Mutating a Minibinder Against a Colanic Acid Biosynthesis Acetyltransferase

The target is a colanic acid biosynthesis acetyltransferase from a Verrucomicrobiota bacterium.

Target sequence: MANALCACSGNSAVFEAKIEGTPFVHSRARIAIPWNLTLRDRACVGDRSNAYSLGEIEVGERATVAQEVYLSTASHDFSQASMPLTVAKISVGADAFIGARAFVLPGVTIGERSVIGACSVVTEDVPSDVFAAGNPCRVLRPR

Starting binder sequence: DKEKNLALAQLYDQLGGNVSFTVTKSDLKKIKEMLAEGKSADEIVEELGITLPEDGNEYAKLVEDN

Predicted starting complex, target first:
């Protein structure tokens, strides 16, 4: 099913994001603060995913953010009584694939060509060229 | 501008996320100042006249002052 050609008609936030080349964004993908989002050539942002870009998010060339993935750049510092907002960049490496309904925490870098299993909770950086999955997400094997 | 961008992120977060609203560049400076003064998100929205449409695109939009 072709999804890229509907992005302009159904997802006006895309026009406010930093676009390189021709990424594809589903009409139902959410983008919080679009100018914090960078999408590289042929990146794909899936149906009902959430680019929660209170901090910066970069999605590398040909990387896929599958349906219902949540990229969360924000948390709070619970060591302080006021629990102030903190943000940290999420980077998705070129050719990486983030499986459906995965949740990625602030500050995570997902290495190039790596695959994140569906429904994973990614709490730490994932190296390049691996399959990783689980909650918390762990490297399972080389790709 | 990192400080103004963080202030907008803070307002977005305090409004519950997944909301739609439009701000100007001058609003960003005022949002930062009002947050530093301890004003709530509701107070900031009211004082700046920021509209929270019921069926928006659920993202923040920046426009020029005019």

All structures and binding changes described here are computed predictions, not laboratory measurements.

Round 1 introduces Q10K + N18P + A60T into the binder, and predicted affinity falls. In the starting design, Q10 in the first helix rests on target L85, loop residue N18 hydrogen-bonds to target R30, and A60 in the second strand pairs its backbone with target A32. Proline lacks asparagine's side-chain amide and restricts the backbone, which could disturb the R30 contact. The mutant cannot be placed reliably on the target, however, so the cause is uncertain. The starting design remains the parent sequence.

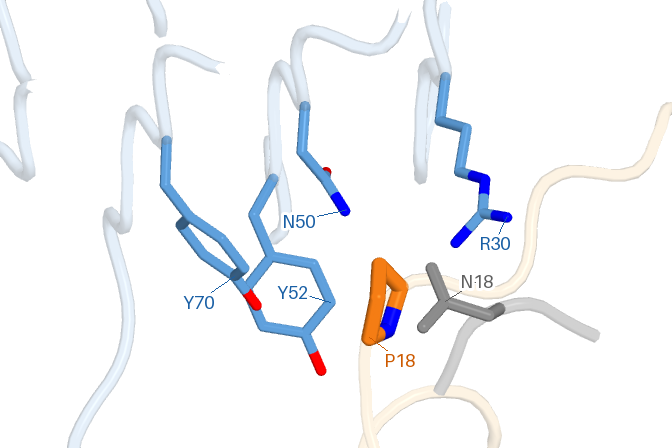
The binder's N18P site near target R30, N50, Y52 and Y70, with the old side chain gray, the new one orange and target residues blue. Each close-up shows one of several predicted models, with close polar atoms joined by dashes; the text counts only contacts that most of the models share.

Round 2 tries Y59W + L62I, which is predicted to diminish binding. The binder's Y59, in a loop, hydrogen-bonds to target S12 and lies against target S12, A13 and P34, while L62 in the second strand leans on target W35. Tryptophan is bulkier than tyrosine and lacks its hydroxyl, and isoleucine branches closer to the backbone than leucine. Either could spoil the fit, but no dependable complex emerges to tell them apart.

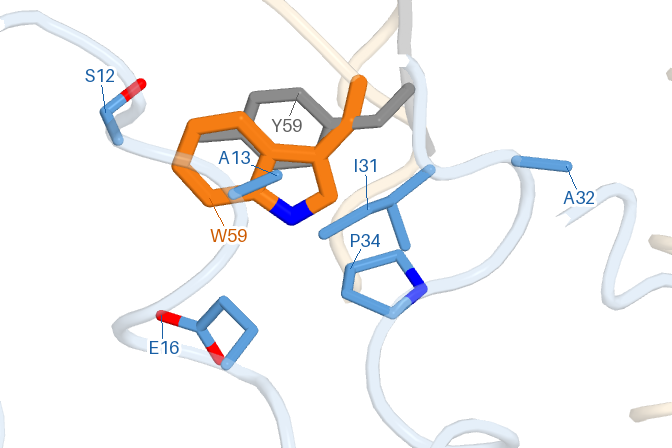
Y59W beside target S12, A13, I31, A32 and P34.

Round 3 makes L6N + L8I + Q10Y + Y12W, and predicted binding is weaker. All four positions lie on the binder's first helix: L6 touches target V87, L8 meets target I33 and W35, Q10 meets target L85, and Y12 sits against target A32, Y52 and L54. The mutant's placement is unresolved. Putting a polar residue next to valine while enlarging other side chains may suit this largely hydrophobic surface poorly.

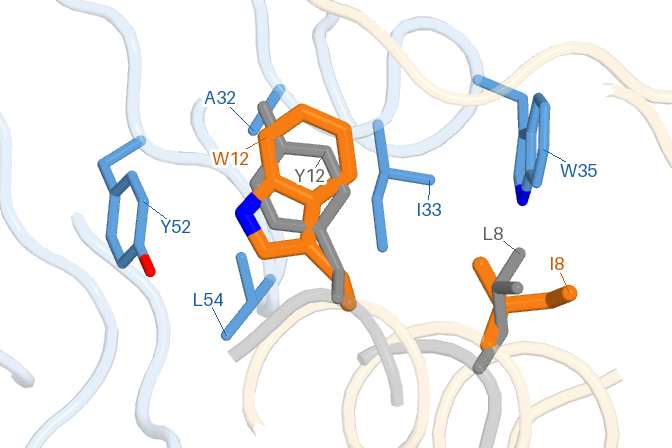
Y12W and L8I with target A32, I33, W35, Y52 and L54.

In round 4, L8M + E58F leaves predicted affinity essentially unchanged. The binder's flexible M8 keeps leucine's contacts with target I33 and W35. In the loop, E58 gives up a salt bridge to target R30, and F58 lies against that arginine instead. Binder N57 moves its hydrogen bond from target S12 to N11, and binder K61 gains a salt bridge to target E16. The R30 salt bridge thus seems replaceable, but with no net gain the parent sequence is kept.

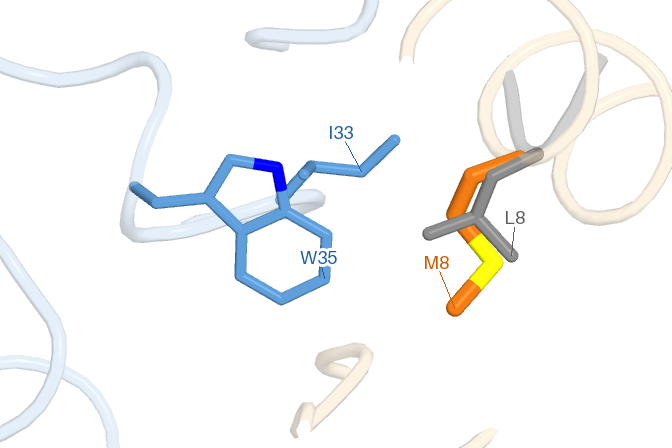
L8M next to target I33 and W35.

With N18D + E58H + A60G + K61H in round 5, predicted affinity falls. Aspartate at binder position 18 might attract target R30, but histidine at 58 probably forfeits the existing salt bridge to it. Glycine at 60 may loosen the strand that pairs with target A32, while binder K61 only grazes target E16 and W35 to begin with. These remain guesses, since the mutant has no well-defined binding mode.

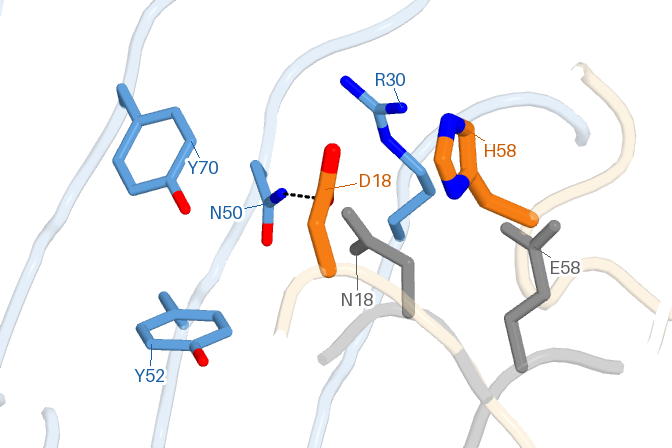
N18D and E58H near target R30, N50, Y52 and Y70.

Round 6 brings N57Q + A60V + K61R, a set predicted to boost binding. The binder's V60 keeps the backbone hydrogen bonding to target A32 and adds side-chain packing on target I33 and W35. Q57 loses asparagine's hydrogen bond to target S12 without finding a lasting replacement, and R61 stays as peripheral as the lysine was. Valine, which favors strands and offers more hydrophobic surface than alanine, is the likeliest contributor, though it is not tested alone. This design becomes the parent sequence.

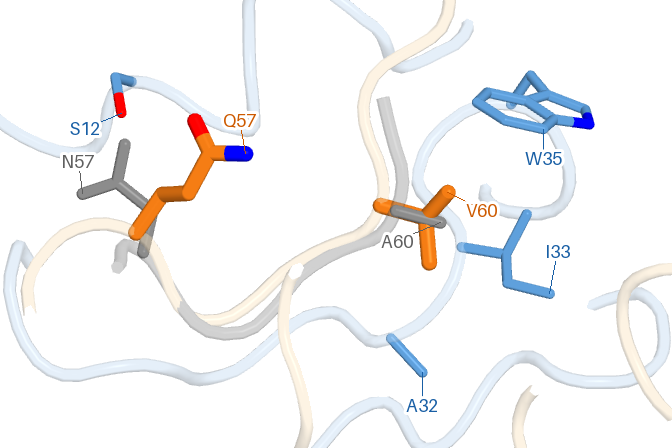
A60V and N57Q with target S12, A32, I33 and W35.

Round 7 applies Y12H + L52E + E58Y + L62I, and predicted binding is much weaker. Histidine offers a smaller, more polar ring where binder Y12 covers target A32, Y52 and L54. The set also removes the salt bridge to target R30 and reshapes the side chain facing target W35. The binder's own L52, in a loop, makes no persistent target contact, so a charge there might act through the binder's fold. No trustworthy structure of the complex is available to check these ideas.

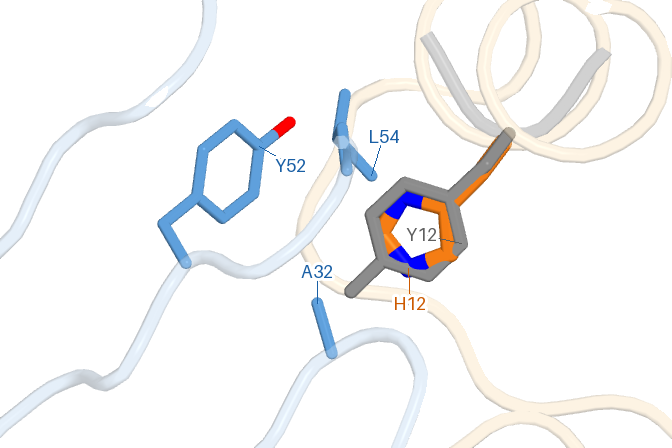
Y12H against target A32, Y52 and L54.

Round 8 pairs D13H + E58I, and predicted affinity falls sharply. In the parent sequence, D13 on the first helix hydrogen-bonds to target H76 and touches target L85, while E58 pairs with target R30. Two negative charges leave the interface at once, but the mutant's position is too uncertain to show whether either loss is responsible.

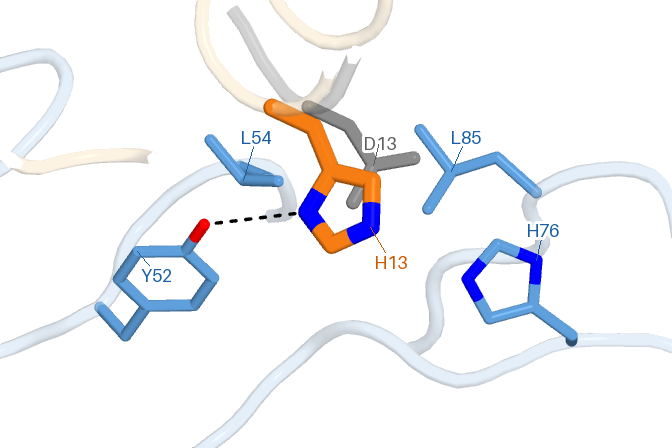
D13H among target Y52, L54, H76 and L85.

Round 9 tests Y12F + D13H, which is predicted to diminish binding greatly. Phenylalanine keeps the binder's ring for target A32, Y52 and L54 but drops the hydroxyl, and histidine again replaces the aspartate facing target H76. The model finds no convincing arrangement. Since this round and the previous one share D13H, histidine may be poorly accommodated in this parent sequence.

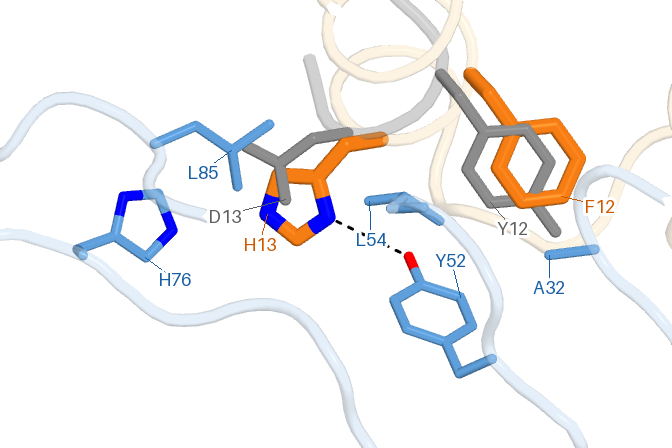
D13H and Y12F with target A32, Y52, L54, H76 and L85.

In round 10, P53K + E58I makes predicted affinity rise steeply. The binder's I58 trades the salt bridge for packing against target R30 and forms backbone hydrogen bonding with target I31. Neighboring Q57 now hydrogen-bonds to the backbone of target G10 and S12 and touches target N11, although binder Y59 loses its bond to target S12 and binder V60 slips off target I33.

Binder position 53 has no lasting target contact as either proline or lysine, but removing proline may let the loop settle differently. Because E58I also appears in the losing pair of round 8, its value seems to depend on the accompanying mutation. Both changes are carried into the new parent sequence.

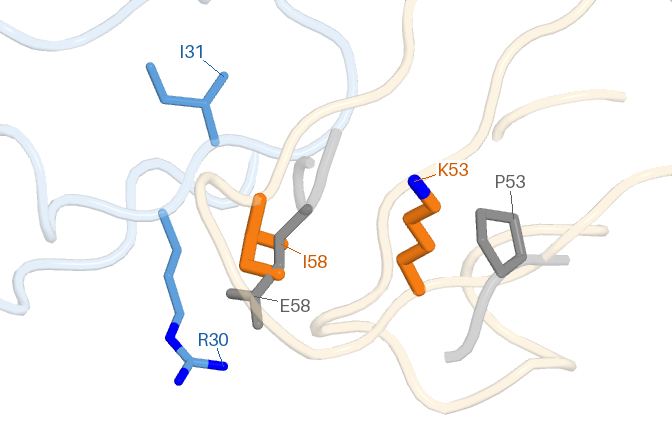
E58I and P53K, with target R30 and I31.

Round 11 combines Q10E + Y12Q + Q57R + L62H, and predicted binding is far weaker. The binder loses its aromatic ring beside target Y52 and L54, gains a charge beside target L85, and presents a more polar residue to target W35. Arginine may also be too long to reproduce Q57's hydrogen bonds to target G10 and S12. With the mutant's orientation in doubt, these explanations cannot be separated.

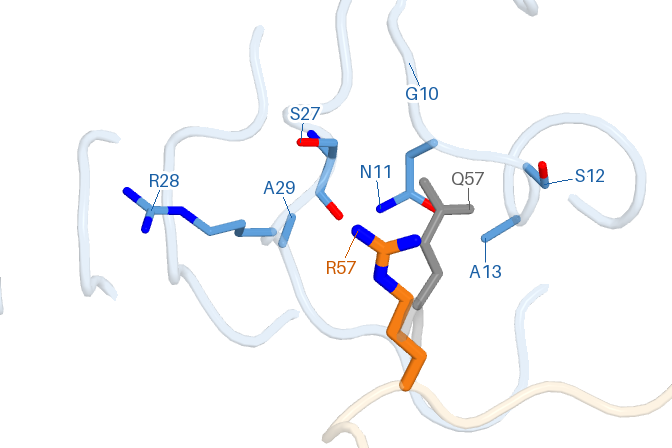
Q57R, laid onto the earlier design's pose, near target G10, N11, S12, A13 and R28.

Round 12 makes N5T + A9S + I58L + V60S, and predicted affinity drops substantially. On the binder's first helix, T5 keeps asparagine's hydrogen bond to target W35 and adds packing there, while S9 keeps alanine's contact with target L54 and bonds to its backbone. L58 retains the contacts with target R30 and I31 and reaches target R28, and binder R61 gains a salt bridge to target E16.

Against these gains, binder S60 keeps its backbone pairing with target A32 but no longer touches target W35. Binder Q57 lets go of target G10 and N11, and binder N18 loses a hydrogen bond to target N50. The contacts do not fully explain so large a drop, but they suggest that new polar interactions need not make up for lost packing and a less secure loop.

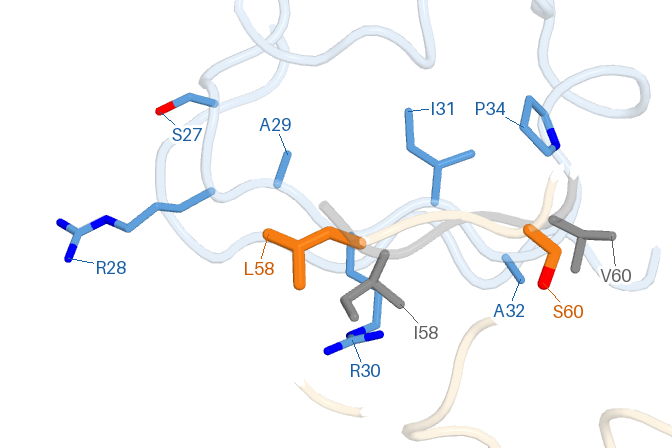
I58L and V60S along target R28, R30, I31, A32 and P34.

Round 13 introduces N5F + Y12F + D13H + Y59L, and predicted binding is stronger. The binder shifts on the target. Its F5 exchanges a hydrogen bond to target W35 for aromatic packing on target F15 and W35, and its F12 keeps tyrosine's contacts with target A32, Y52 and L54. Binder H13 preserves the bond to target H76 and the contact with L85, adds a bond to target Y52, and packs against target Y52 and L54.

The loop also changes register. Binder L59 leaves tyrosine's site by target S12, A13 and P34 to lie on target R30 and A32 and pair its backbone with target I31. Binder I58 moves onto target P34, and Q57 bonds to the backbone of target H26 and I31 while releasing G10. Binder L8 parts from target I33, and binder N18 from target N50. Y12F + D13H accompanies a large predicted loss in round 9, so its fit here probably depends on the other mutations and the altered pose. All four mutations join the parent sequence.

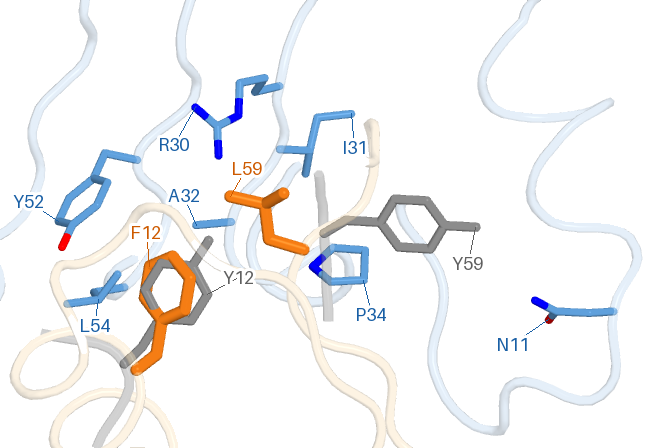
Y59L and Y12F with target R30, I31, A32, P34, Y52 and L54.

Round 14 tries A9S + F12W + L62H, a set predicted to diminish binding severely. Binder A9 and F12 both rest on target L54, where a hydroxyl and a larger ring could crowd the fit. Histidine makes binder position 62 more polar where leucine now touches both target F15 and W35. The mutant does not dock convincingly, so these reasons are tentative.

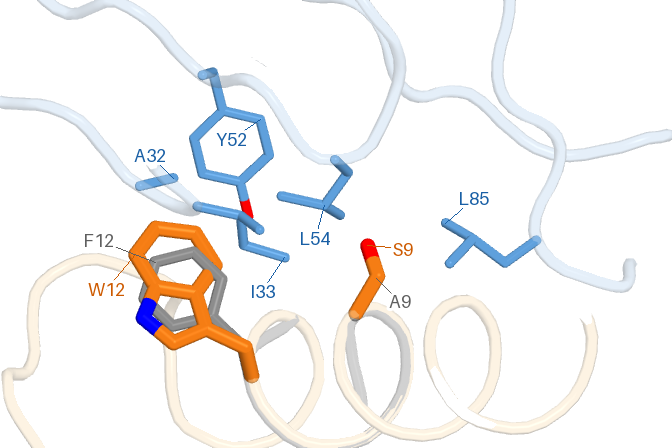
F12W and A9S, laid onto the earlier design's pose, beside target A32, I33, Y52, L54 and L85.

With L8D + Q10T + N18Q in round 15, predicted affinity falls a long way. Aspartate puts a charge where binder L8 meets target W35, and threonine shortens the side chain reaching target L85. Both are also poorer helix formers than the residues they replace. Binder N18 now bonds to target R30 through backbone, so glutamine's effect is harder to anticipate, and no reliable complex clarifies it.

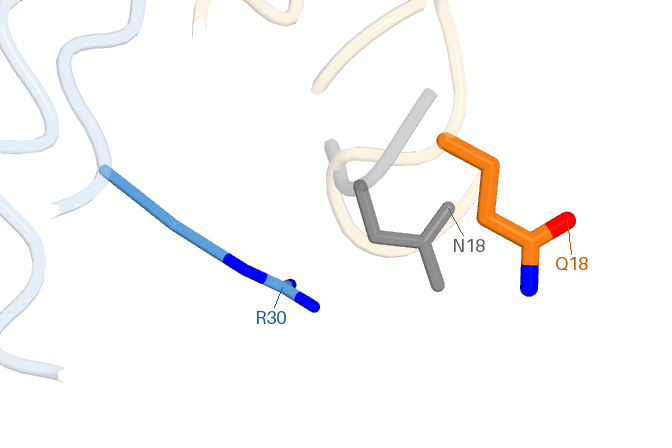
N18Q near target R30.

Round 16 applies A9L + F12L + G56Q + R61I, and predicted binding is again much weaker. Leucine adds bulk at binder position 9 and removes the ring at 12, both facing target L54. Binder G56 only brushes target R30, and binder R61 only skims target C8 and N11, though losing glycine could strain the loop. The mutant's placement stays ambiguous, and the parent sequence is retained.

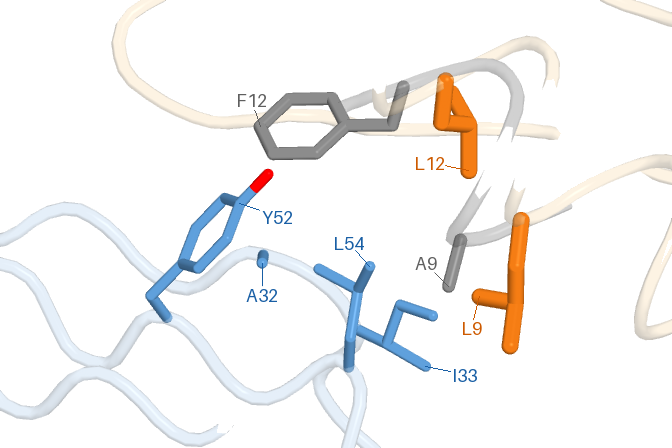
A9L and F12L with target A32, I33, Y52 and L54.

The best design is the one from round 13, with far stronger predicted binding than the start and a confidently modelled interface. It carries N5F + Y12F + D13H + P53K + N57Q + E58I + Y59L + A60V + K61R.

Final binder sequence: DKEKFLALAQLFHQLGGNVSFTVTKSDLKKIKEMLAEGKSADEIVEELGITLKEDGQILVRLVEDN

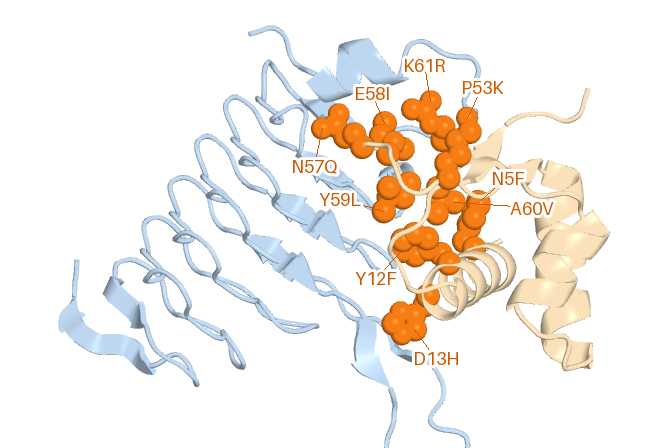
The whole final complex, with the target pale blue, the binder pale orange and side chains that differ from the start shown as orange spheres.

For this target, the predictions favor a binder that covers hydrophobic surface with a helix and pairs backbone with target I31 and A32. Around target F15 and W35, they favor aromatic or aliphatic side chains, supplied by binder F5, L8 and L62. Target L54 and its neighbors suit a small residue at binder position 9 and a phenylalanine or tyrosine ring at 12, while binder L6 and Q10 cover target V87 and L85. Histidine at binder position 13 can both pack and hydrogen-bond near target Y52 and H76, but is favored only in the final combination.

In the binder's loop and strand, the predictions favor Q57 for hydrogen bonds to target backbone, followed by hydrophobic I58, L59 and V60. Target R30 does not appear to need an acidic partner, and binder N18 keeps a backbone bond to it. The changes to avoid are aspartate at binder position 8, histidine at 62, glycine or serine at 60, and tryptophan or a nonaromatic residue at 12. Each of these appears only alongside other mutations, so the warnings apply most firmly to the combinations tried.